Target, the Holliday junction resolvase RuvX from Acidocella sp. (possibly one domain of it): MGLHNLAEFAGLLQPGQRLLALDPGSKRIGVALSDVGRAVASPYRVLARAKMKQNATEIAAICAREGVGGLVVGLALEADQRLGPRAQAARDWAHGISAATGLPVLMVDESLTSFEAHEQMIEAGVSRARRAEVIDKVAAAAILRRAIALLSPR

Starting nanobody: QVQLVETGGGLVQTGGSLRLSCKASGRTSSIYTMGWFRQAPGKERDFVAKIYWKVGVTTYADSVKGRFTISRDNASNMVYLLMNNLKPEDTAVYYCAAQLGPVVAPVDNYENLYWGQGTQVTVSS

Structure prediction before any mutation:
């Protein structure tokens, strides 16, 4: 439970448990889900950003239904690689979600994930209007792919 | 484990130029960012520039923007800092830094960075 480094986080996962990535924005939370093998990241849902109790209840229900064993939370480091006020708020939010779900959290730098998500959708021919509708969960999937890559044996 | 070795420091007059180099060795396939920091006597270590290794996106401290250029050569695992129009306030030990993977340390992300031993840059009046 709580926020962990990579080695600790990996050691807390059980076979068959999925990962859930959360990209908390000011108005919306992007959500992505891995497969049971933790090899593929898929956009899952966009939640409205609400108070902790409501969002934690929603996320806990998803985690129970989908068999999630670990959470991945994105945040953006400052240029100088420190946690600025927004990253500190995301960290505090991640602590709250971890406490409510009982699940371990890995924090991942989300720099450039929105850019990557937009480029992926443009290459697939997704319209501008559609991209605006789904960008949050596609960006959450990019965050999850980063975590999957870190957890994979080489 | 990655090891970082800086070269190219030295003494230069105000208005001059230097190019610093940093060679990375070890587990270089996991490099997420590389960058440069500097520490003047009696001061904290300050950010100078970084580059996101795979995509090549760069960021700079305001104090060096327009004068310094960070670049990379992925094939040789080298990162460079071209410093133009040097000023006495640029005098410092310059450190190469690397982050392996995008994992963020919750308290102080500098704990995730690997550091070189540093190279002295002295800018004379």
């Amino acid at each position: 439970m709580g926020l962990h480094n990579l080695a600790e986080f990996a050691g807390l996962l059980q076979p068959g448990q999925r990962l859930l990535a959360l990209d908390p924005g000011s108005k919306r939370i992007g959500v992505a889900l891995s497969d049971v093998g933790r090899a593929v990241a898929s956009p899952y849902r966009v939640l409205a950003r609400a108070k902790m109790k409501q969002n934690a209840t929603e996320i806990a229900a998803i985690c129970a239904r989908e068999g999630v064993g670990g959470l991945v939370v994105g945040l953006a480091l400052e240029a100088d690689q420190r946690l600025g006020p927004r990253a500190q708020a995301a960290r505090d939010w991640a602590h709250g979600i971890s406490a409510a779900t009982g699940l371990p959290v890995l924090m991942v730098d989300e720099s450039l994930t929105s850019f990557e998500a937009h480029e992926q959708m443009i290459e697939a021919g997704v319209s501008r209007a559609r991209r605006a509708e789904v960008i949050d969960k596609v960006a959450a999937a990019a965050i999850l792919r980063r975590a999957i890559a870190l957890l994979s044996p080489r | 484990q990655v090891q970082l070795v800086e070269t190219g420091g030295g003494l230069v007059q105000t208005g001059g130029s230097l190019r610093l180099s940093c060679k990375a060795s070890g587990r270089t396939s996991s490099i997420y960012t590389m960058g440069w920091f500097r520490q003047a006597p009696g001061k904290e270590r300050d950010f100078v520039a970084k580059i996101y290794w795979k995509v090549g996106v760069t960021t700079y401290a305001d104090s060096v923007k327009g004068r310094f250029t960070i670049s990379r050569d992925n094939a040789s695992n080298m990162v460079y800092l071209l410093m133009n129009n040097l000023k006495p306030e640029d005098t410092a030990v310059y450190y190469c830094a690397a982050q392996l993977g995008p994992v963020v340390a919750p308290v102080d992300n500098y704990e995730n960075l690997y550091w070189g031993q540093g190279t002295q840059v002295t800018v004379s009046s």

The site on RuvX combined a strand segment (L106 to D109), a loop (L77 to L83), nearby helix residues including R91, R146 and L150, and S111 and L112 just beyond the strand. The nanobody's CDR3 lay along the strand and reached the loop, with further contacts from CDR1, CDR2 and the framework.

Residues are numbered sequentially along each chain, not by an antibody scheme, and every substitution is in the nanobody. All structures and changes in binding described here were computed, and none was measured.

## Design 1: Y52M/Y110F

In the starting nanobody, Y52 of CDR2 hydrogen-bonded to target S111 and lay against both S111 and L112. Y110 of CDR3 hydrogen-bonded to the backbone of target D80 and rested on Q81 and R82. With Y52M/Y110F, predicted affinity fell sharply.

The complex could no longer be modelled reliably. Both hydroxyls and the ring at 52 had gone at once, so the cost could not be assigned to either position.

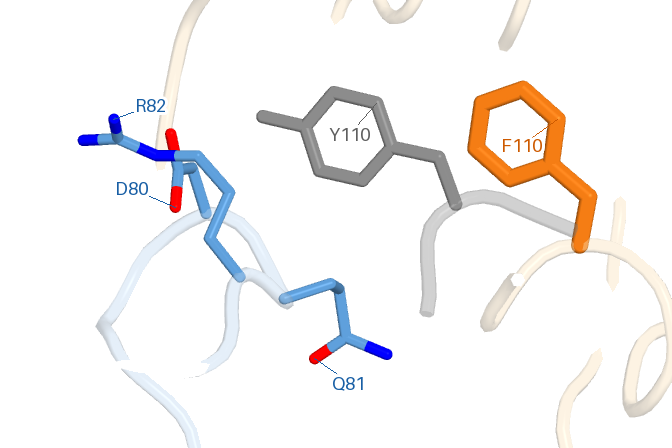
Y110F is shown near target D80, Q81 and R82, with the old side chain gray, the new one orange and target residues blue. Here and below, any dashes link polar atoms that lie close in one sampled model; the text goes by what most predictions agree on, which may be fewer bonds.

## Design 2: K50G

K50, in CDR2, lay against target A79 and Q81 and hydrogen-bonded to the A79 backbone. Replacing it with glycine was predicted to be severely damaging.

No dependable binding arrangement emerged. Lysine offers a long nonpolar stem and a hydrogen-bonding tip, and glycine probably left the target loop without either support, while perhaps loosening the nanobody's own strand.

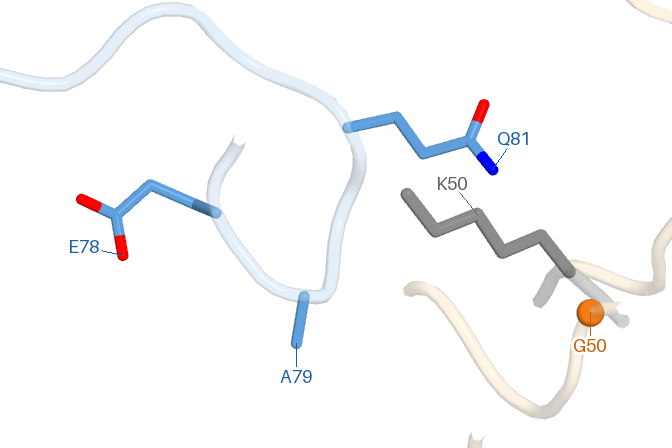
K50G is shown with target E78, A79 and Q81.

## Design 3: P106H/Y110H

P106, in CDR3, touched target L3 and M107, and its backbone hydrogen-bonded to R91. Y110 met the loop from D80 to R82. When both became histidine, the modelled interface deteriorated badly.

The nanobody's placement became uncertain. Losing proline may have relaxed CDR3, and histidine may have been too short to reach D80, but the two effects were not separated.

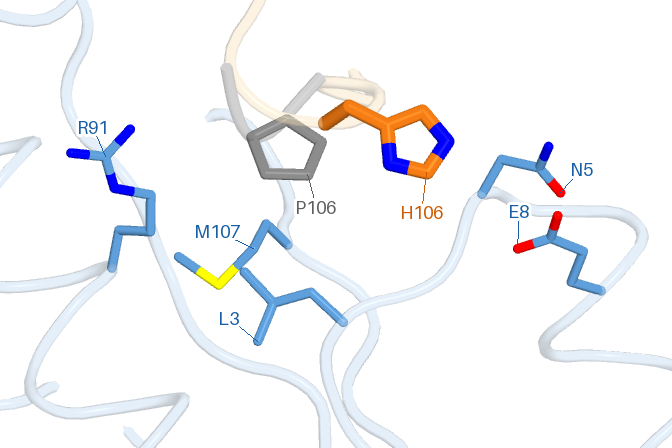
P106H is shown among target L3, N5, E8, R91 and M107.

## Design 4: N109H

The nanobody's N109, in CDR3, rested against target L77 and hydrogen-bonded to the Q81 backbone. The modelled interaction got weaker with N109H.

Histidine still touched L77 but made no bond to Q81, and the nanobody's K50 lost its hold on A79. The larger ring probably could not present a donor where the compact amide had.

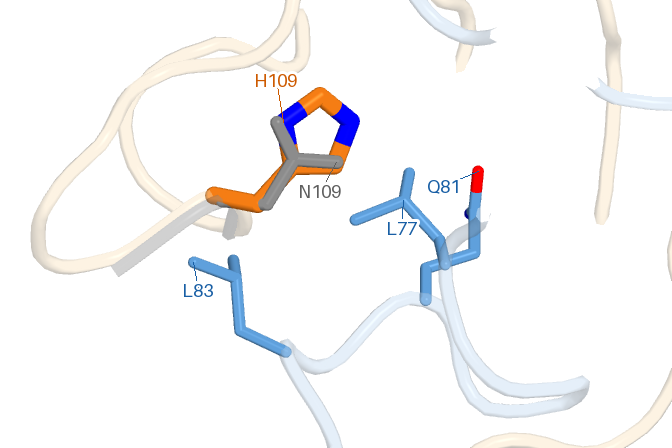
N109H is shown beside target L77, Q81 and L83.

## Design 5: G101S/Y110R

G101, in CDR3, only grazed target L150, while Y110 bonded to the D80 backbone and lay on Q81 and R82. Predicted affinity rose with G101S/Y110R, which became the best design so far.

S101 remained marginal. R110 kept the backbone bond and added a salt bridge to D80, although it lay against the like-charged R82. That target arginine exchanged its salt bridge with the nanobody's D108 for one with framework E44. Hydrogen bonds to target Q81 also shifted, with Q99 gaining one and N109 moving off the backbone, while K50 no longer lay against it. Charge pairing with D80 was a plausible source of the gain, though serine may have contributed.

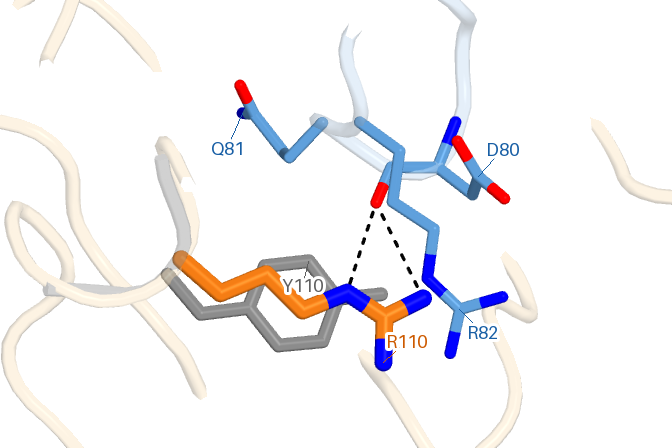
Y110R is shown with target D80, Q81 and R82.

## Design 6: Q99R/N109V

The CDR3 residues Q99 and N109 now both hydrogen-bonded to target Q81, and N109 also touched L77. The pair Q99R/N109V was predicted to be damaging.

R99 kept a bond to Q81. V109 touched L77, R82 and L83 but had no polar group to offer, and the bond from K50 to target A79 disappeared. As with N109H, extra or retained packing seemed a poor exchange for the amide, although R99 could have shared the blame.

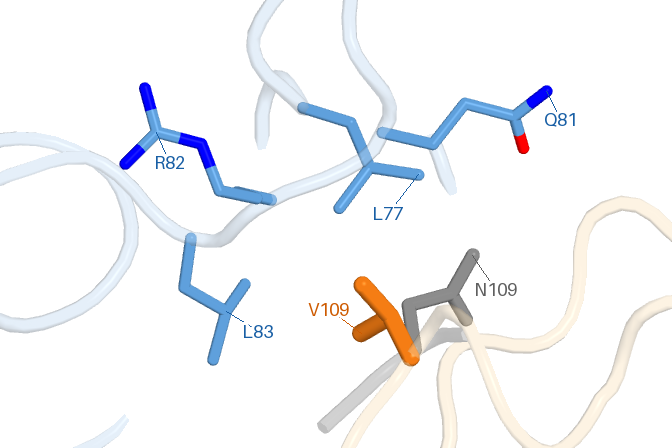
N109V is shown among target L77, Q81, R82 and L83.

## Design 7: Y52F/T59I

In CDR2, Y52 bonded to target S111 and covered S111 and L112, while T59 just brushed A79. The modelled interface improved with Y52F/T59I, and both substitutions were carried forward.

F52 kept the packing without the hydrogen bond, so the hydroxyl appeared dispensable. I59 still only brushed A79. Both side chains were less polar, which may have suited the neighboring leucine and alanine, but no new contact explained the gain.

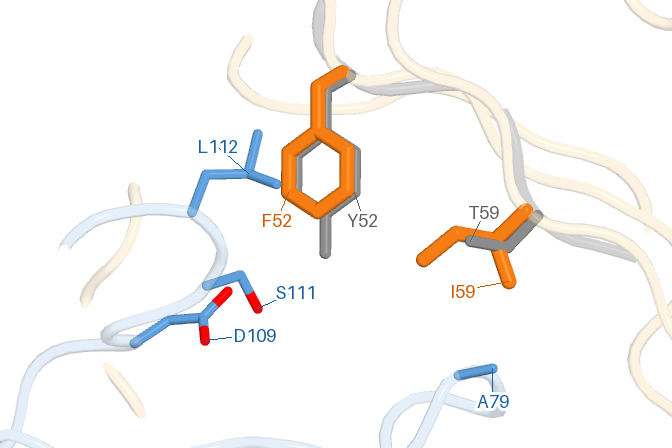
Y52F and T59I are shown with target A79, D109, S111 and L112.

## Design 8: Y32V/V103P

Y32, in CDR1, lay against target D109 and hydrogen-bonded to D109 and R146. V103, in CDR3, nestled against target L106 and L150. Y32V/V103P brought a steep fall in predicted affinity.

The model gave no trustworthy complex. Valine could not reproduce tyrosine's bonds, and proline may have distorted the stretch where the nanobody's P102 and V104 paired with the target backbone. Either could have been enough.

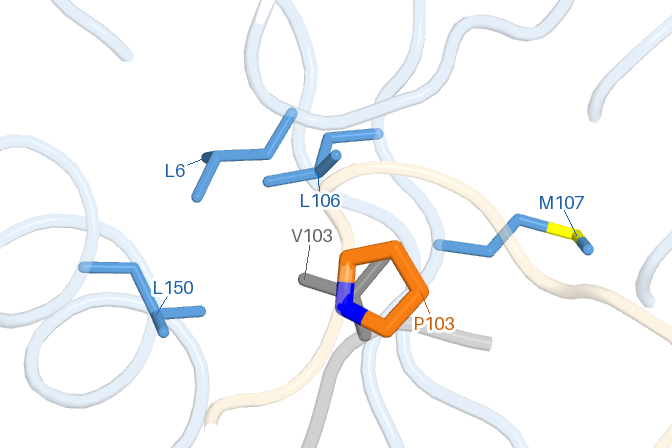
V103P, laid onto the earlier design's pose, is shown with target L6, L106, M107 and L150.

## Design 9: L113F

The nanobody's L113, late in CDR3, rested on target Q81. Phenylalanine here made the modelled interaction weaker.

F113 still touched Q81, but the nanobody's N109 lost contact with target L77. The bulkier ring may have nudged CDR3 aside without finding anything new to hold.

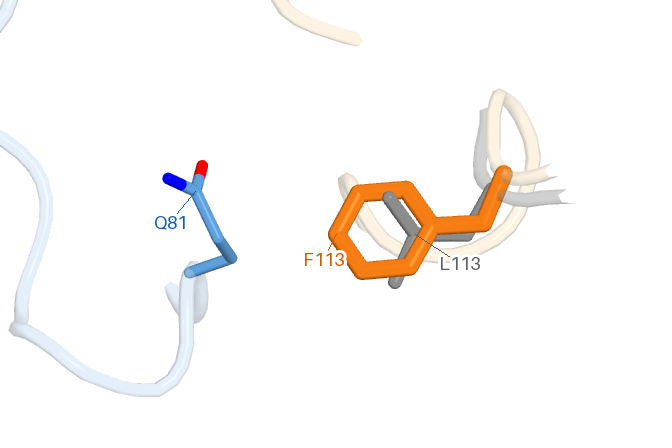
L113F is shown next to target Q81.

## Design 10: Y32N

Y32, which linked target D109 and R146, was changed alone to asparagine. Predicted affinity fell.

N32 made no lasting contact with the target. CDR3 gained contacts with target L6, L83 and the Q81 backbone, but P102 left R146 and Q99 lost its bond to Q81. Asparagine can form hydrogen bonds, yet it probably lacked the reach and flat surface of tyrosine.

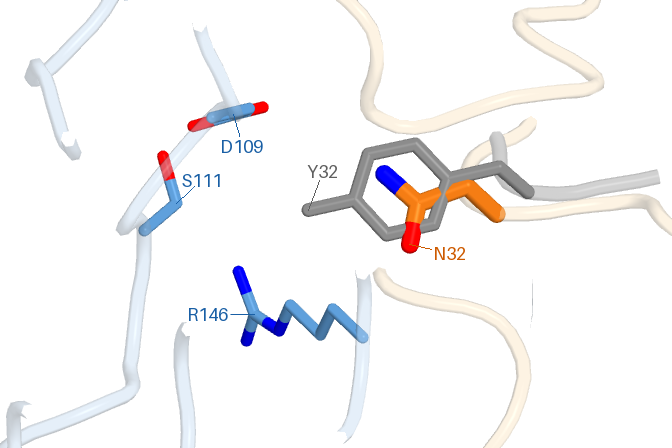
Y32N is shown with target D109, S111 and R146.

## Design 11: P106W

The nanobody's P106 lay against target L3, R91 and M107, with a backbone hydrogen bond to R91. On substitution with tryptophan, the modelled interface deteriorated.

W106 kept the bond and the contacts with L3 and R91, but lost M107. A small, rigid ring probably fitted this spot and shaped CDR3 better than a large aromatic side chain.

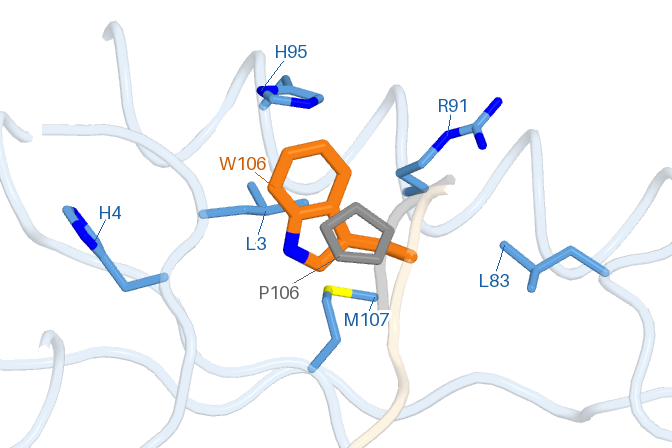
P106W is shown among target L3, H4, L83, R91, H95 and M107.

## Design 12: V104L

V104, in CDR3, sat among target L75, L77, M107, V108 and D109, and its backbone hydrogen-bonded to that of M107. V104L was predicted to be highly damaging.

Leucine kept all of these contacts, while the nanobody's P106 lost L3 and M107. That only partly explained so large an effect. The pocket may have been too tight for an extra carbon, and valine's branching near the backbone also favors a strand-like shape.

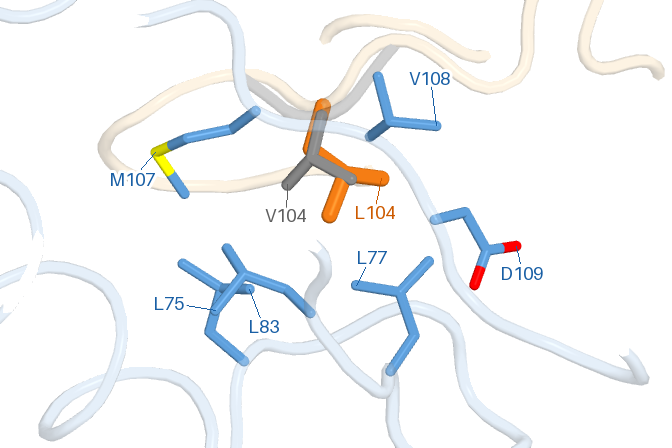
V104L is shown among target L75, L77, L83, M107, V108 and D109.

## Design 13: K50A/F52L

At this stage K50 lay against target A79, and F52 against S111 and L112. With K50A/F52L, the modelled interaction became much weaker.

No reliable arrangement was found. The result agreed with K50G in suggesting a need for the long lysine. It also echoed the design containing Y52M, though loss of the ring at 52 was never tested alone.

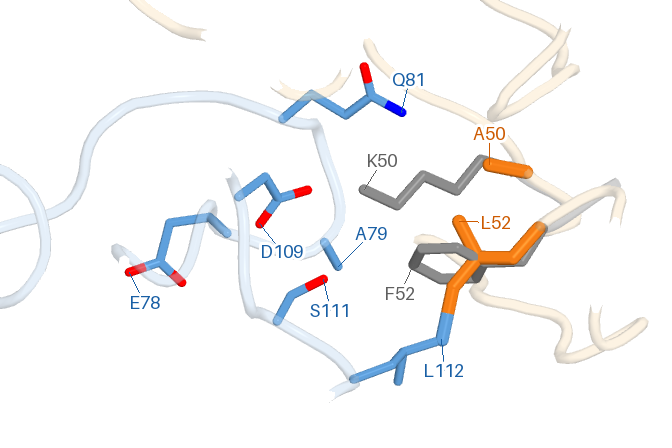
K50A and F52L are shown with target E78, A79, Q81, D109, S111 and L112.

## Design 14: S101D

The nanobody's S101 made only glancing contact with target L150. S101D was predicted to be tolerated, with little change either way, and serine was retained.

D101 settled against L150, while the nanobody's Q99 lost its bond to Q81. These changes may have offset each other, or this edge position may simply have mattered little.

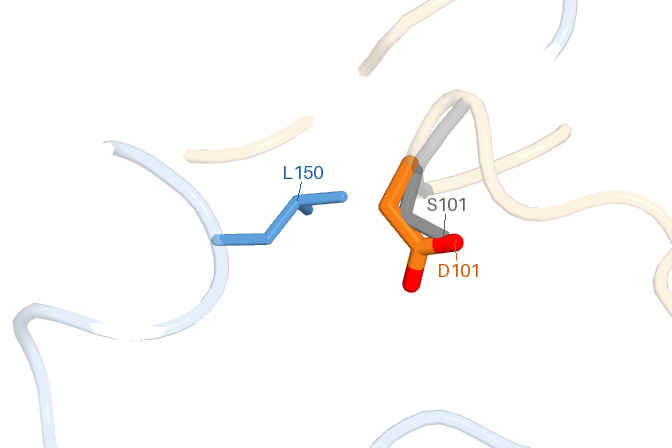
S101D is shown beside target L150.

## Design 15: T33L

T33, in CDR1, had originally hydrogen-bonded to target Q81 but by now scarcely reached it. T33L was predicted to be advantageous and joined the best design so far.

L33 itself hardly met Q81 either. However, the nanobody's K50 gained a hydrogen bond to Q81 and N109 returned to bonding its backbone, while P106 lost target M107. Leucine probably acted indirectly, by adjusting how its neighbors met the loop.

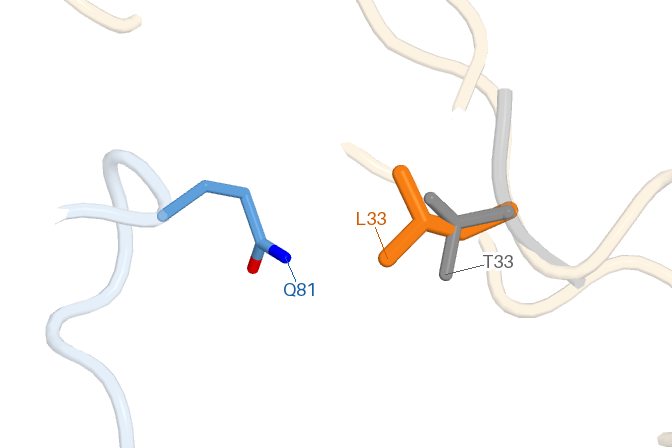
T33L is shown near target Q81.

## Design 16: Y32I/R110Y

Y32 bonded to target D109 and R146, while R110 held D80 by a salt bridge and a backbone bond and lay against R82. Predicted affinity dropped heavily with Y32I/R110Y.

I32 found no stable partner. The restored Y110 rested on Q81 and R82 without bonding to D80, and framework F37 also lost D80. Polar anchors had gone on both sides of the interface, and both losses probably counted.

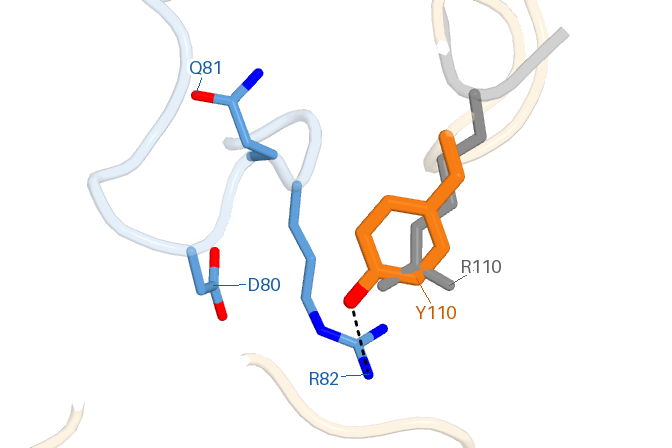
R110Y is shown with target D80, Q81 and R82.

## Design 17: Y32E/S101V

Y32 spanned target D109 and R146, and S101 skimmed L150. The modelled interface deteriorated greatly under Y32E/S101V.

E32 formed a salt bridge with R146 but lost D109. V101 lay against L150, which the nanobody's V103 no longer touched. Valine may have displaced its neighbor, and glutamate may have been repelled by D109, but neither was isolated here.

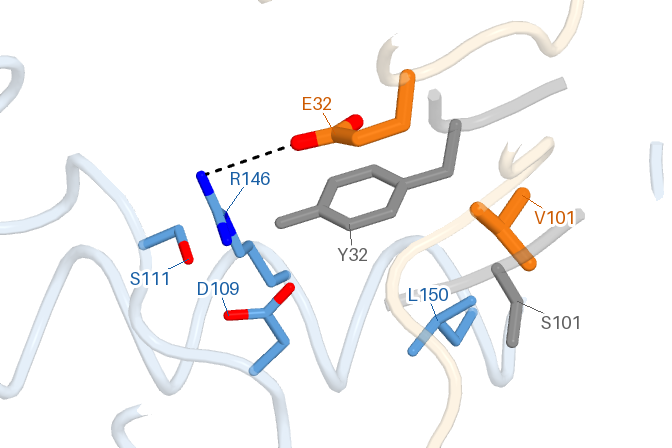
Y32E and S101V are shown with target D109, S111, R146 and L150.

## Design 18: Y32D

Y32, with its bonds to target D109 and R146, was replaced by aspartate alone. The modelled interaction got far weaker.

D32 formed a salt bridge with R146 but lost D109, while F52 left target S111 and V103 left L150, despite small gains elsewhere in CDR3. The fall exceeded that with neutral asparagine, albeit in a slightly different background. This suggested that negative charge near D109 was costly, whereas tyrosine's neutral hydroxyl could serve both an acid and a base.

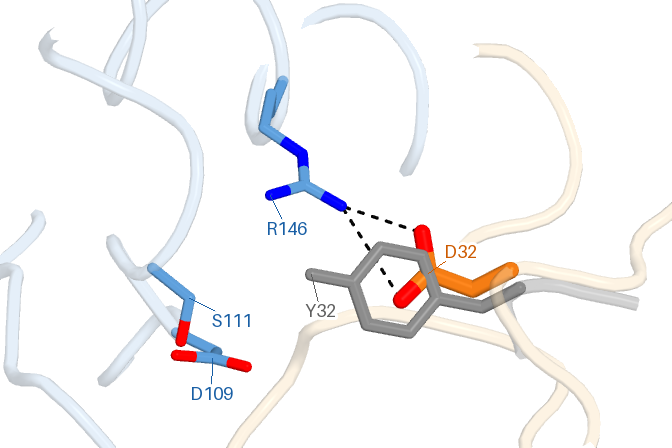
Y32D is shown with target D109, S111 and R146.

## The resulting nanobody

The best overall was design 15, carrying T33L/Y52F/T59I/G101S/Y110R, and its predicted affinity was far above that of the start. Its interface was modelled with confidence.

Final sequence: QVQLVETGGGLVQTGGSLRLSCKASGRTSSIYLMGWFRQAPGKERDFVAKIFWKVGVTIYADSVKGRFTISRDNASNMVYLLMNNLKPEDTAVYYCAAQLSPVVAPVDNRENLYWGQGTQVTVSS

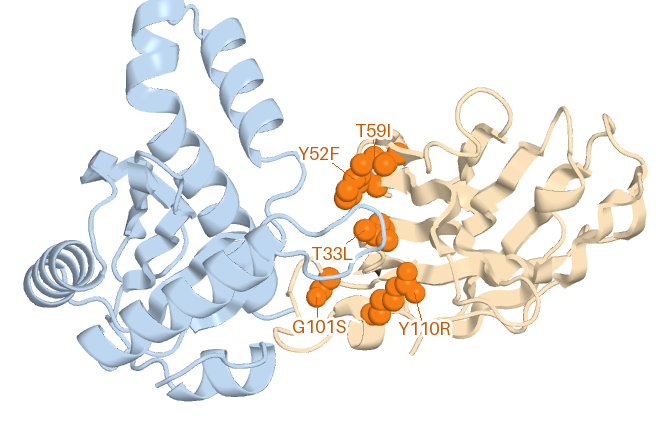
The whole final complex is shown with the target pale blue, the nanobody pale orange and side chains that differ from the start as orange spheres.

## What RuvX wants from a binder

The predictions favor a compact, nonpolar CDR3 segment along the target strand: P102 and V104 pairing with the backbone of D109 and M107, V103 against L106 and L150, and P106 by L3 and R91. They also favor tyrosine at binder position 32, bridging target D109 and R146.

At the target loop, they favor lysine at binder position 50 for A79 and Q81, asparagine at 109 for L77 and Q81, and probably arginine at 110 for D80. Leucine is preferred at 33 and 113. An aromatic ring at 52 appears to suit target S111 and L112 without needing a hydroxyl, while 101 accepts serine or aspartate.

The predictions argue against extra bulk at binder positions 104, 106 and 113, shortening K50, giving up the amide at 109, and replacing Y32, especially with an acidic residue.